The binder covered a mostly helical surface of SarZ, an HTH-type transcriptional regulator from Ligilactobacillus. On this surface, a nonpolar patch of proline, tyrosine, isoleucine and leucine lay beside threonines and amide side chains, with positively charged lysines and arginines around them.

Target sequence: MLEHKPNKLENELCFAVYTAQKFYNRFYTESLKEFKLTYPQYITLLVLWEEQRPMMIKELGERLGLDTGTLTPLLKRMEKNGWVTRERTGEDGRKVFVSLTDYSVKMEAEIKSHVQDCFENVDMTQAEYKKNVELVKEIGDKIYDNNRELEERQRRRLRS

The starting design was a minibinder of 64 residues: PKFSEDLTIDDKAMILFGLYKANGADVDALIADENRLSIGLSEEDREYILQQAQDYYVLYKDVF

This is the structural model for those sequences.
């Protein structure tokens, strides 16, 4: 069992995660600004560039960890800016598909190359990068599992 | 360095995201708050900051 007794902020895992997130947001803001592309829009494009097909909004939301209602305003801004198209299909329009525009398809190589150039001086090998991704995912999973247990305990208390 | 000149574009977007969330995602309030924060910035930078704050709300509202 983890014994958690914080005494220095810089030794706290929560602060390390906060700091890393802040610097990543700053990095992507600076690297993507010339494309008029926000970080949330960029990770949405990464999914669409990977899949290379129209995707239902629900499917895209599952990849991003977002529900469709939350994702819709982001996609509307991306459509307005020419990154994607949204097409309602099916009976009663229940299915909405998101597709890359010709512009976003053509821009993939340039955007990724620019981001890579901005990332060039990060002192980390490919192997270290891959290991750090798995480490951060593991940390997130553990906190997620703990949050679920805490929320379930609280719900049981309120019912009783 | 001057006070507001030390804030990056992303710093401003994060501040606006926080205000946007606190105001219940009120777009008119967001625009008013941005006007006060972005004095001296180009129209392109101001529009980018507004988009980033709203996009951060999409990504982060259930997290932070």
């Amino acid at each position: 069992m983890l014994e958690h007794k914080p005494n220095k902020l810089e030794n706290e895992l929560c602060f390390a995660v906060y700091t890393a997130q802040k610097f990543y947001n700053r990095f992507y803001t600076e690297s993507l600004k010339e494309f008029k592309l926000t970080y949330p829009q960029y990770i949405t494009l990464l999914v669409l560039w990977e899949e290379q097909r129209p995707m239902m909004i629900k499917e895209l939301g599952e990849r991003l960890g977002l529900d469709t209602g939350t994702l819709t305003p982001l996609l509307k801004r991306m459509e307005k800016n020419g990154w994607v198209t949204r097409e309602r299909t099916g009976e009663d329009g229940r299915k909405v598909f998101v597709s890359l525009t010709d512009y976003s398809v053509k821009m993939e190589a340039e955007i990724k190359s620019h981001v890579q150039d901005c990332f060039e001086n990060v002192d980390m090998t490919q192997a270290e990068y891959k290991k750090n991704v798995e480490l951060v995912k593991e940390i997130g999973d553990k906190i997620y599992d703990n949050n679920r247990e805490l929320e379930e305990r609280q719900r049981r208390r309120l019912r009783s | 360095p001057k006070f507001s000149e030390d804030l990056t574009i992303d710093d401003k977007a994060m501040i606006l995201f926080g205000l946007y969330k606190a105001n219940g995602a009120d777009v008119d309030a967001l625009i008013a708050d941005e006007n006060r924060l972005s004095i001296g910035l180009s129209e392109e930078d101001r529009e980018y900051i507004l988009q980033q704050a709203q996009d951060y709300y999409v990504l982060y509202k259930d997290v932070f």

Helix 1 of the binder lay against target Asn25, Arg26, Thr29 and Lys33. Helix 3 supplied the rest of the interface, reaching from target Lys36 past Thr38 and Pro40 to Thr70, Leu74 and Arg77. All structures and outcomes described here were computed, and none was measured in an experiment. Each mutant was made from, and compared with, the best design up to that point, called the reference.

## Mutant 1: Gln51Met

Gln51, in helix 3 of the binder, formed hydrogen bonds with target Gln41 and Asn81. With methionine in its place, the design was a better predicted binder and became the reference. Met51 gave up those bonds and rested against target Thr38, while binder Gln52 lost its hydrogen bond to the backbone of target Tyr39. Exposed hydrogen bonds compete with water, so covering Thr38 with a flexible nonpolar side chain may have been worth more.

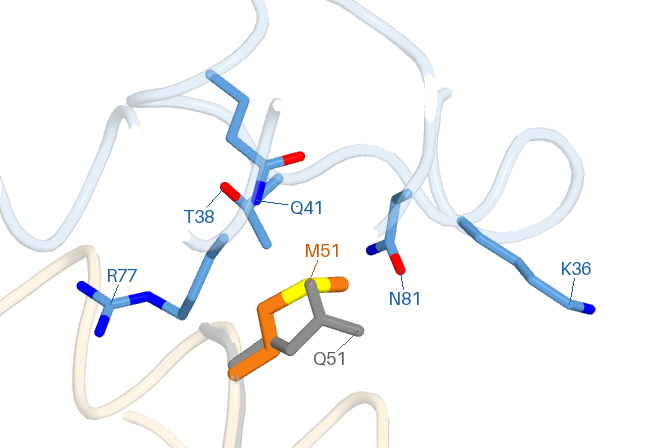
Gln51Met, with the old side chain in gray, the new one in orange, and target Lys36, Thr38, Gln41, Arg77 and Asn81 in blue. These views use one predicted model apiece and draw its polar contacts as dashes; the description keeps to bonds found in a majority of the models.

## Mutant 2: Leu37Arg

The binder's Leu37, in helix 2, had no persistent contact with the target. Computed binding went up when it became arginine, and the mutation joined Met51 in the reference. Arg37 found no lasting partner on the target either, and a hydrogen bond between binder Tyr56 and target Thr29 disappeared. The contacts did not explain the gain.

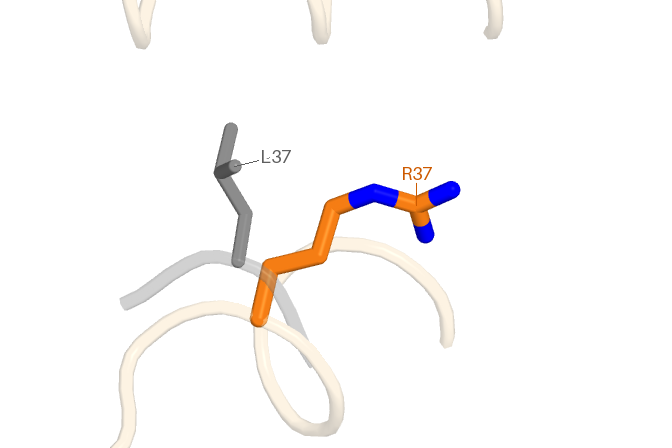
Leu37Arg on the binder, with no target residue near enough to be shown.

## Mutant 3: Gln54Met

Methionine replaced binder Gln54, a helix 3 residue that leaned on target Arg77. Predicted binding was essentially unchanged, and the reference kept glutamine. Met54 also lay against Arg77 and made a backbone hydrogen bond with it. Either long side chain seemed able to provide a surface for the arginine.

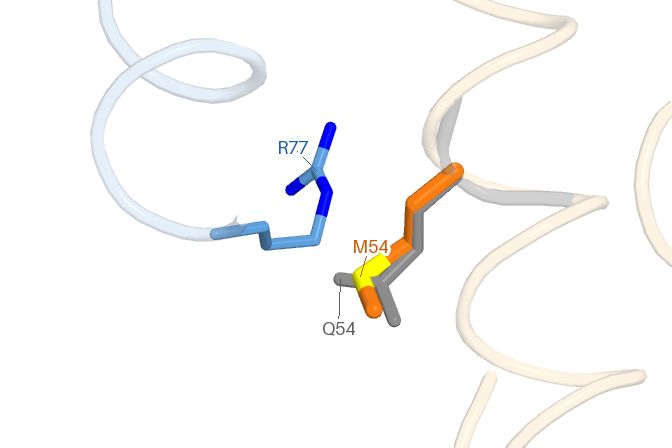
Gln54Met beside target Arg77.

## Mutant 4: Met51Asp

Binder Met51, which rested on target Thr38, was changed to the shorter, negatively charged aspartate. The result was a predicted loss, so methionine stayed. Asp51 touched target Arg77 instead of Thr38, but without a salt bridge, and binder Gln52 regained its bond to the backbone of target Tyr39. These contacts probably could not repay the lost nonpolar packing and the cost of drawing a charge out of water.

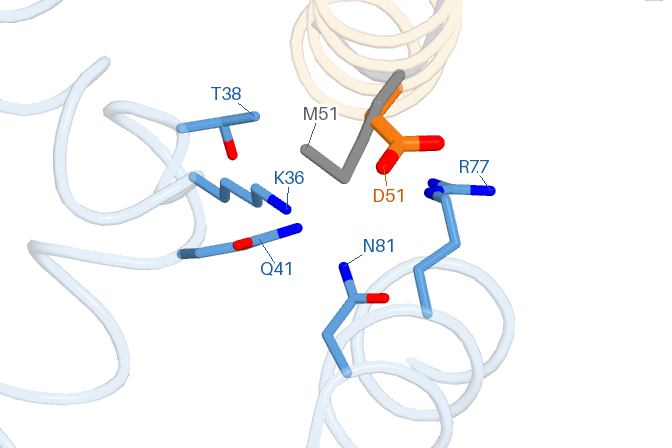
Met51Asp among target Lys36, Thr38, Gln41, Arg77 and Asn81.

## Mutant 5: Ile9Leu

In helix 1, binder Ile9 sat against target Thr29 and Lys33. Its isomer leucine was predicted to be harmless, but offered no advantage and was not adopted. Leu9 held on to Lys33 alone. Elsewhere, binder Gln52 bonded to the backbone of target Tyr39, and binder Phe64 met target Gln21. The similar bulk of leucine, or these added contacts, may have kept the balance even.

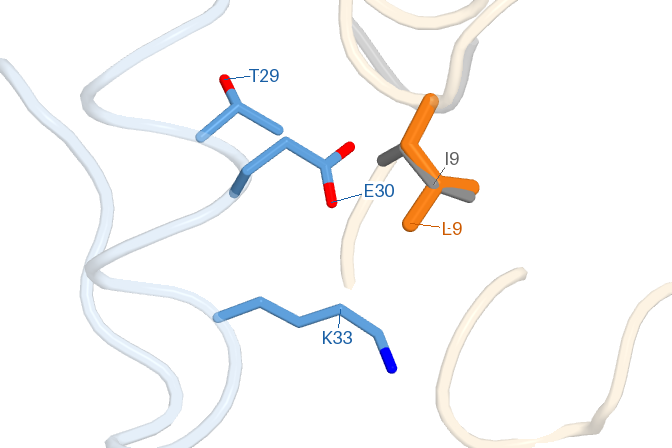
Ile9Leu near target Thr29, Glu30 and Lys33.

## Mutant 6: Met14Gly

Binder Met14, in helix 1, only grazed target Asn25. Computed binding fell sharply when glycine took its place, and the mutant was discarded. It could not be placed reliably on the target, leaving no new contacts to interpret. Glycine favors helices poorly and has no side chain to pack, so the loss may have come from weakening the binder's own fold.

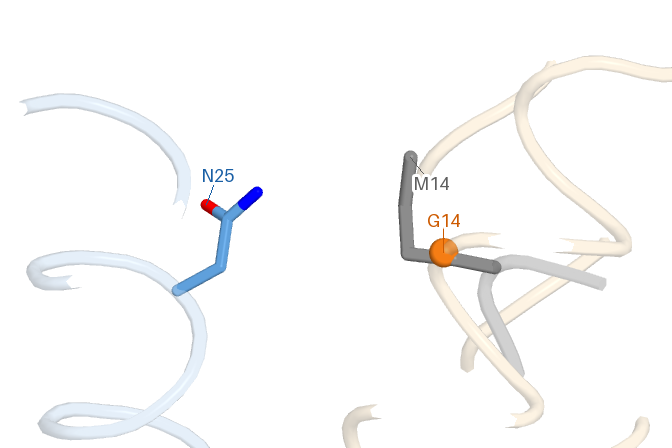
Met14Gly next to target Asn25.

## Mutant 7: Tyr56Thr

Binder Tyr56, in helix 3, lay against target Asn25 and Pro40. Exchanging it for threonine gave a far poorer predicted binder, and tyrosine was retained. No dependable arrangement of the complex emerged. A short, branched side chain probably could not fill the space that the aromatic ring had occupied between those target residues.

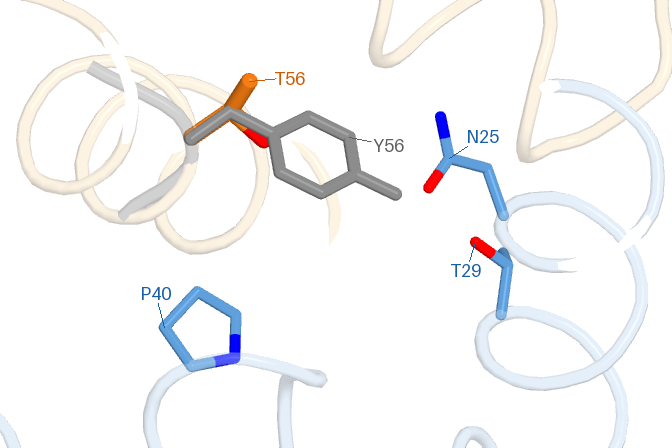
Tyr56Thr with target Asn25, Thr29 and Pro40.

## Mutant 8: Tyr56Phe

The same binder tyrosine, in contact with target Asn25 and Pro40, was changed to phenylalanine, which lacks only the hydroxyl. This was predicted to destabilize the complex greatly and was rejected. Phe56 merely brushed target Thr29. Binder Asp10 gained a salt bridge with target Arg26 but lost its contact with Asn25 and its hydrogen bond to Thr29, and binder Tyr48 left target Thr38. A ring alone was apparently insufficient. The hydroxyl, within bonding reach of Thr29 in some designs, may have helped to seat it.

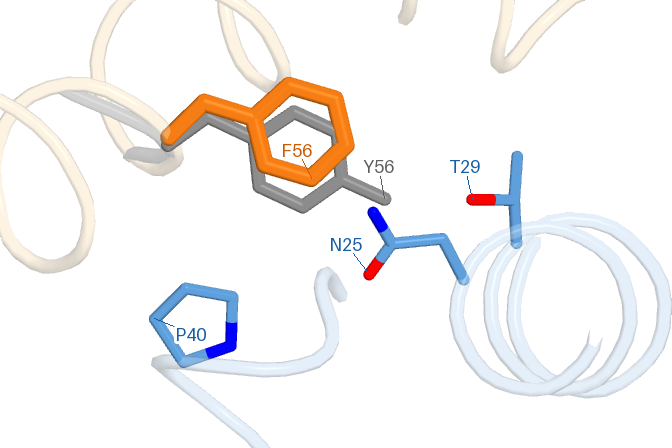
Tyr56Phe facing target Asn25, Thr29 and Pro40.

## Mutant 9: Glu44Lys

Binder Glu44, in helix 3, made only glancing contact with target Lys36 in the reference. Reversing its charge with lysine brought a large predicted loss, so glutamate remained. Lys44 had no consistent partner on the target. Charges act over a distance, and the likely cause was that attraction to Lys36 had turned into repulsion.

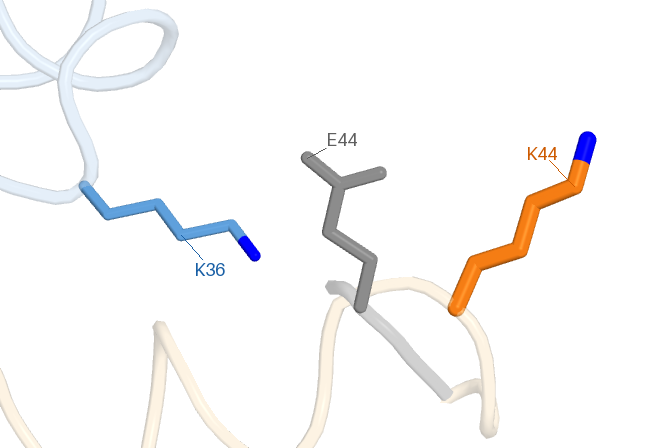
Glu44Lys near target Lys36.

## Mutant 10: Tyr48Trp

Binder Tyr48, in helix 3, nestled against target Lys33, Lys36, Leu37 and Thr38 and formed a hydrogen bond with the backbone of that leucine. Tryptophan was predicted to be harmful here and was not kept. Trp48 touched the same residues but lacked the backbone bond. Binder Ile9 also parted from target Lys33, although binder Tyr56 gained a hydrogen bond to target Thr29. The larger ring seemed to reproduce the packing of tyrosine without its polar anchor.

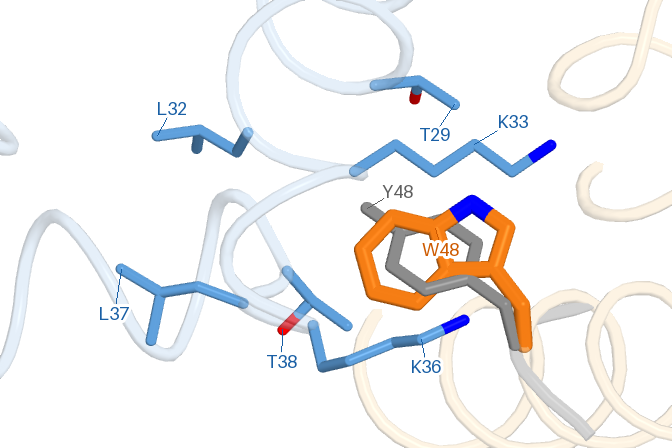
Tyr48Trp amid target Thr29, Leu32, Lys33, Lys36, Leu37 and Thr38.

## Mutant 11: Met51Ala

Binder Met51, lying on target Thr38, was trimmed to alanine. Computed binding dropped steeply, and the reference stood. Ala51 scarcely reached target Thr38 and Arg77, while the bond from binder Gln52 to the backbone of target Tyr39 returned. Taken with glutamine and aspartate, this suggested that the position benefited from length and nonpolar character together.

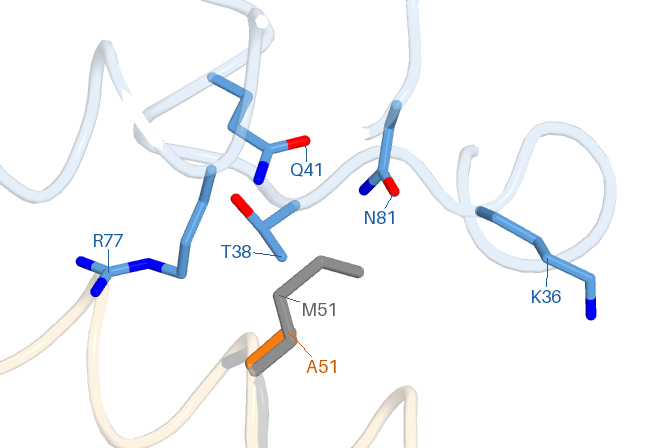
Met51Ala with target Lys36, Thr38, Gln41, Arg77 and Asn81.

## Mutant 12: Ile9Val

Valine shortened binder Ile9, the neighbor of target Thr29 and Lys33, by one carbon. The mutant was a much poorer predicted binder and was set aside. Val9 still touched both residues, so the contacts did not account for the drop. Since leucine had been tolerated, side-chain volume may have mattered more here than the pattern of branching.

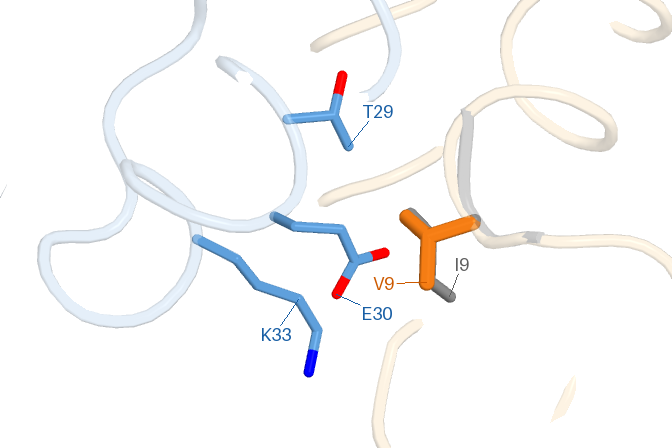
Ile9Val beside target Thr29, Glu30 and Lys33.

## Mutant 13: Leu59Ser

Binder Leu59, in helix 3, occupied the nonpolar patch of target Tyr39, Pro40, Ile43 and Leu66. Serine was predicted to be very harmful, and leucine stayed. Ser59 only skimmed Pro40 and Leu66. Binder Tyr48 lost contact with target Thr38, and binder Tyr56 with target Pro40, although Tyr56 bonded to target Thr29 and binder Val58 reached Leu66. A small polar side chain probably left the patch poorly covered and let the neighboring residues shift.

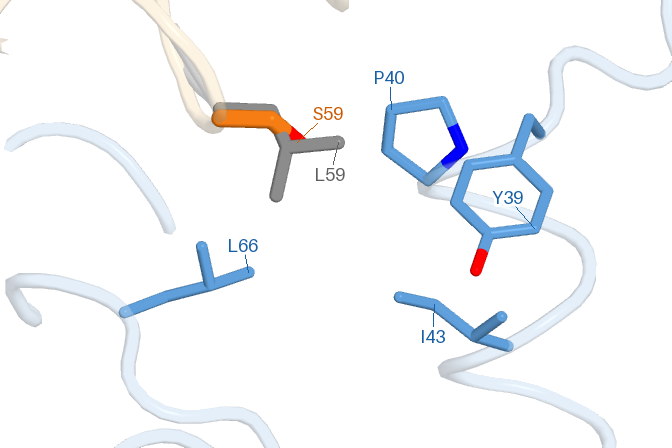
Leu59Ser opposite target Tyr39, Pro40, Ile43 and Leu66.

## Mutant 14: Asp45Tyr

Binder Asp45, in helix 3, formed a salt bridge with target Lys33. A large predicted loss followed its replacement by tyrosine, and the mutation was dropped. Tyr45 lay against the lysine but could not pair with its charge. Contact with a neutral ring appeared to be a poor substitute for an acid on this positively charged part of the target.

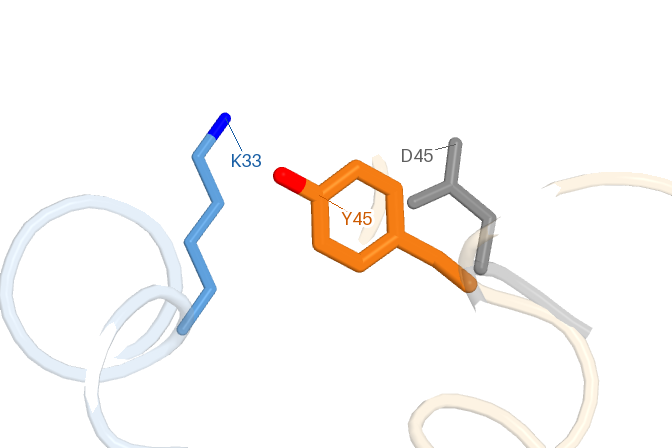
Asp45Tyr next to target Lys33.

## Mutant 15: Gln52Thr

Binder Gln52, in helix 3, made a hydrogen bond to target Thr29 and rested on Thr38. Threonine left computed binding about level and was not carried forward. Thr52 touched both target threonines only lightly. Binder Thr8 and Ile9 gained contacts with target Arg26 and Glu30, respectively, and binder Tyr48 traded its contact with Thr38 for a bond to the Thr29 backbone. The glutamine's hydrogen bond seemed dispensable, perhaps because these adjustments compensated.

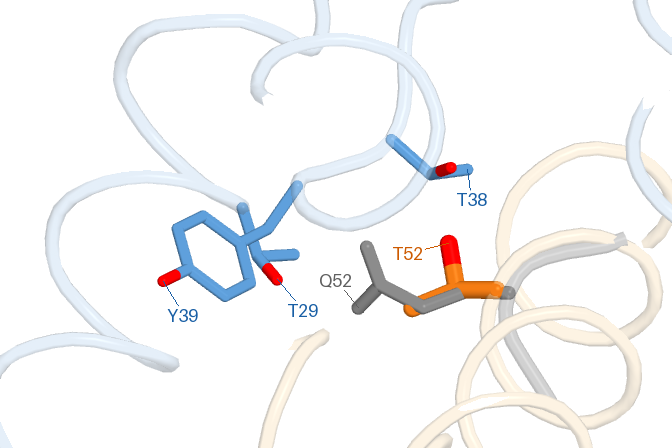
Gln52Thr with target Thr29, Thr38 and Tyr39.

## Mutant 16: Tyr60Gln

Binder Tyr60, late in helix 3, formed hydrogen bonds with target Gln21 and Asn25. Substituting glutamine was predicted to destabilize the complex severely, so the reference was unchanged. The mutant's position on the target was too uncertain to assign contacts. Glutamine can also form hydrogen bonds, but it presumably lacked the reach and rigidity that the ring gave to the tyrosine hydroxyl.

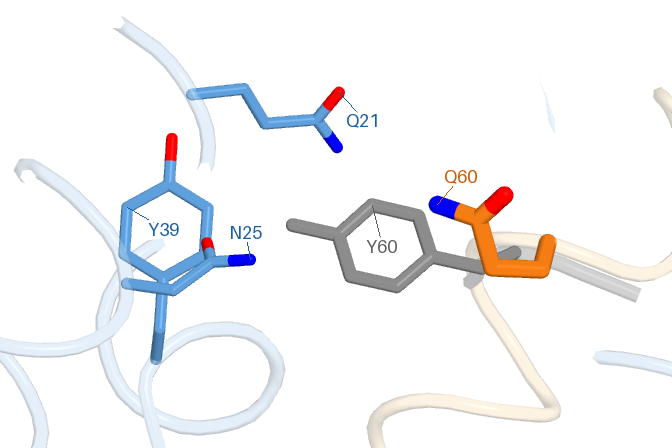
Tyr60Gln near target Gln21, Asn25 and Tyr39.

## Mutant 17: Gln52Ile

Isoleucine replaced binder Gln52, which was hydrogen-bonded to target Thr29 and in contact with Thr38. The mutation was predicted to be helpful, and this design became the reference. Ile52 fitted against both threonines. Binder Tyr48 left Thr38 and gained hydrogen bonds to the backbone of target Thr29 and Lys33, while binder Glu44 settled against target Lys36. Threonines offer a methyl group as well as a hydroxyl, and isoleucine probably covered this nonpolar surface better than polar glutamine or the smaller threonine had.

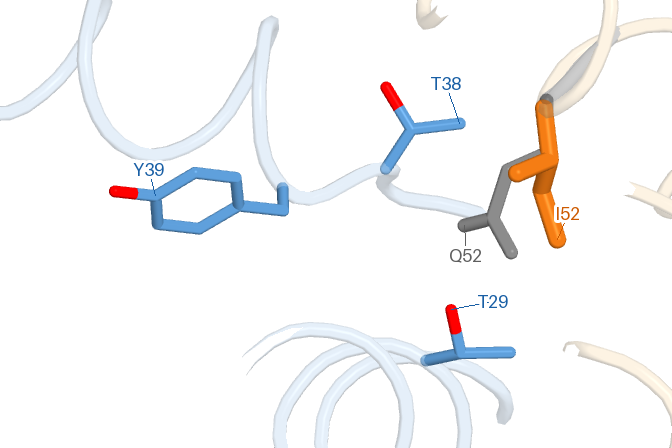
Gln52Ile with target Thr29, Thr38 and Tyr39.

## Mutant 18: Gln54Met

With Ile52 in place, binder Gln54 formed a hydrogen bond with target Arg77. Changing it to methionine in this setting made no appreciable difference to predicted binding, and glutamine was kept. Met54 again lay along Arg77 and made a backbone hydrogen bond with it. Polar and nonpolar contact with this arginine seemed to be of similar value.

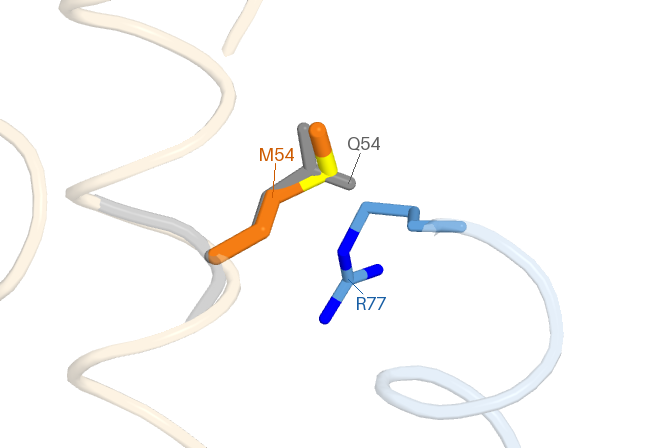
Gln54Met in the Ile52 background, beside target Arg77.

## The resulting design

The best design overall was mutant 17, which carried Leu37Arg/Gln51Met/Gln52Ile. It was a far better predicted binder than the starting design, and its interface was modelled with confidence.

Final sequence: PKFSEDLTIDDKAMILFGLYKANGADVDALIADENRRSIGLSEEDREYILMIAQDYYVLYKDVF

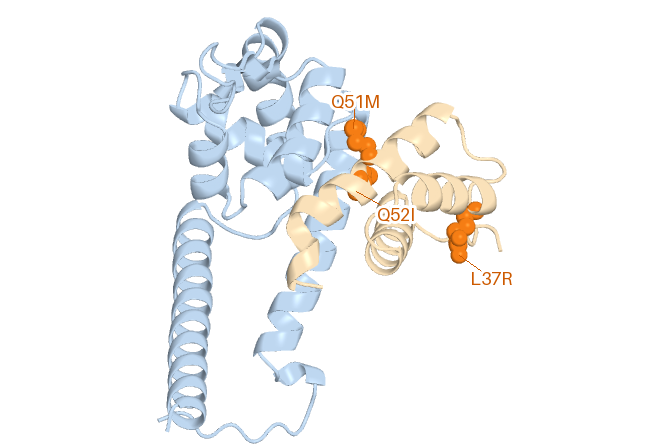
The whole final complex, with the target in pale blue, the binder in pale orange and the side chains that differ from the start as orange spheres.

## What SarZ wanted from a binder

The predictions favored sizeable nonpolar side chains along binder helix 3: methionine at 51 against target Thr38, isoleucine at 52 against Thr29 and Thr38, and leucine at 59 on the patch around Pro40. They also favored tyrosine at binder positions 48, 56 and 60, probably because it combined a rigid ring with a hydroxyl able to bond to the target's backbone or polar side chains.

Acids were preferred at binder positions 44 and 45, facing target Lys36 and Lys33. Binder Asp11 and Asp55 likewise paired with target Arg26 and Arg77, although neither was varied. In helix 1, position 9 did best with the bulk of isoleucine or leucine. Position 54 accepted glutamine or methionine, and arginine was favored over leucine at binder position 37 for reasons the contacts did not reveal.

The predictions argued against shrinking the nonpolar residues at 9, 51 and 59, placing aspartate at 51, removing the acids opposite the target's lysines, and exchanging the interface tyrosines, even for the other aromatics tried. They also disfavored glycine at binder position 14, where methionine seemed to matter despite having little contact with the target.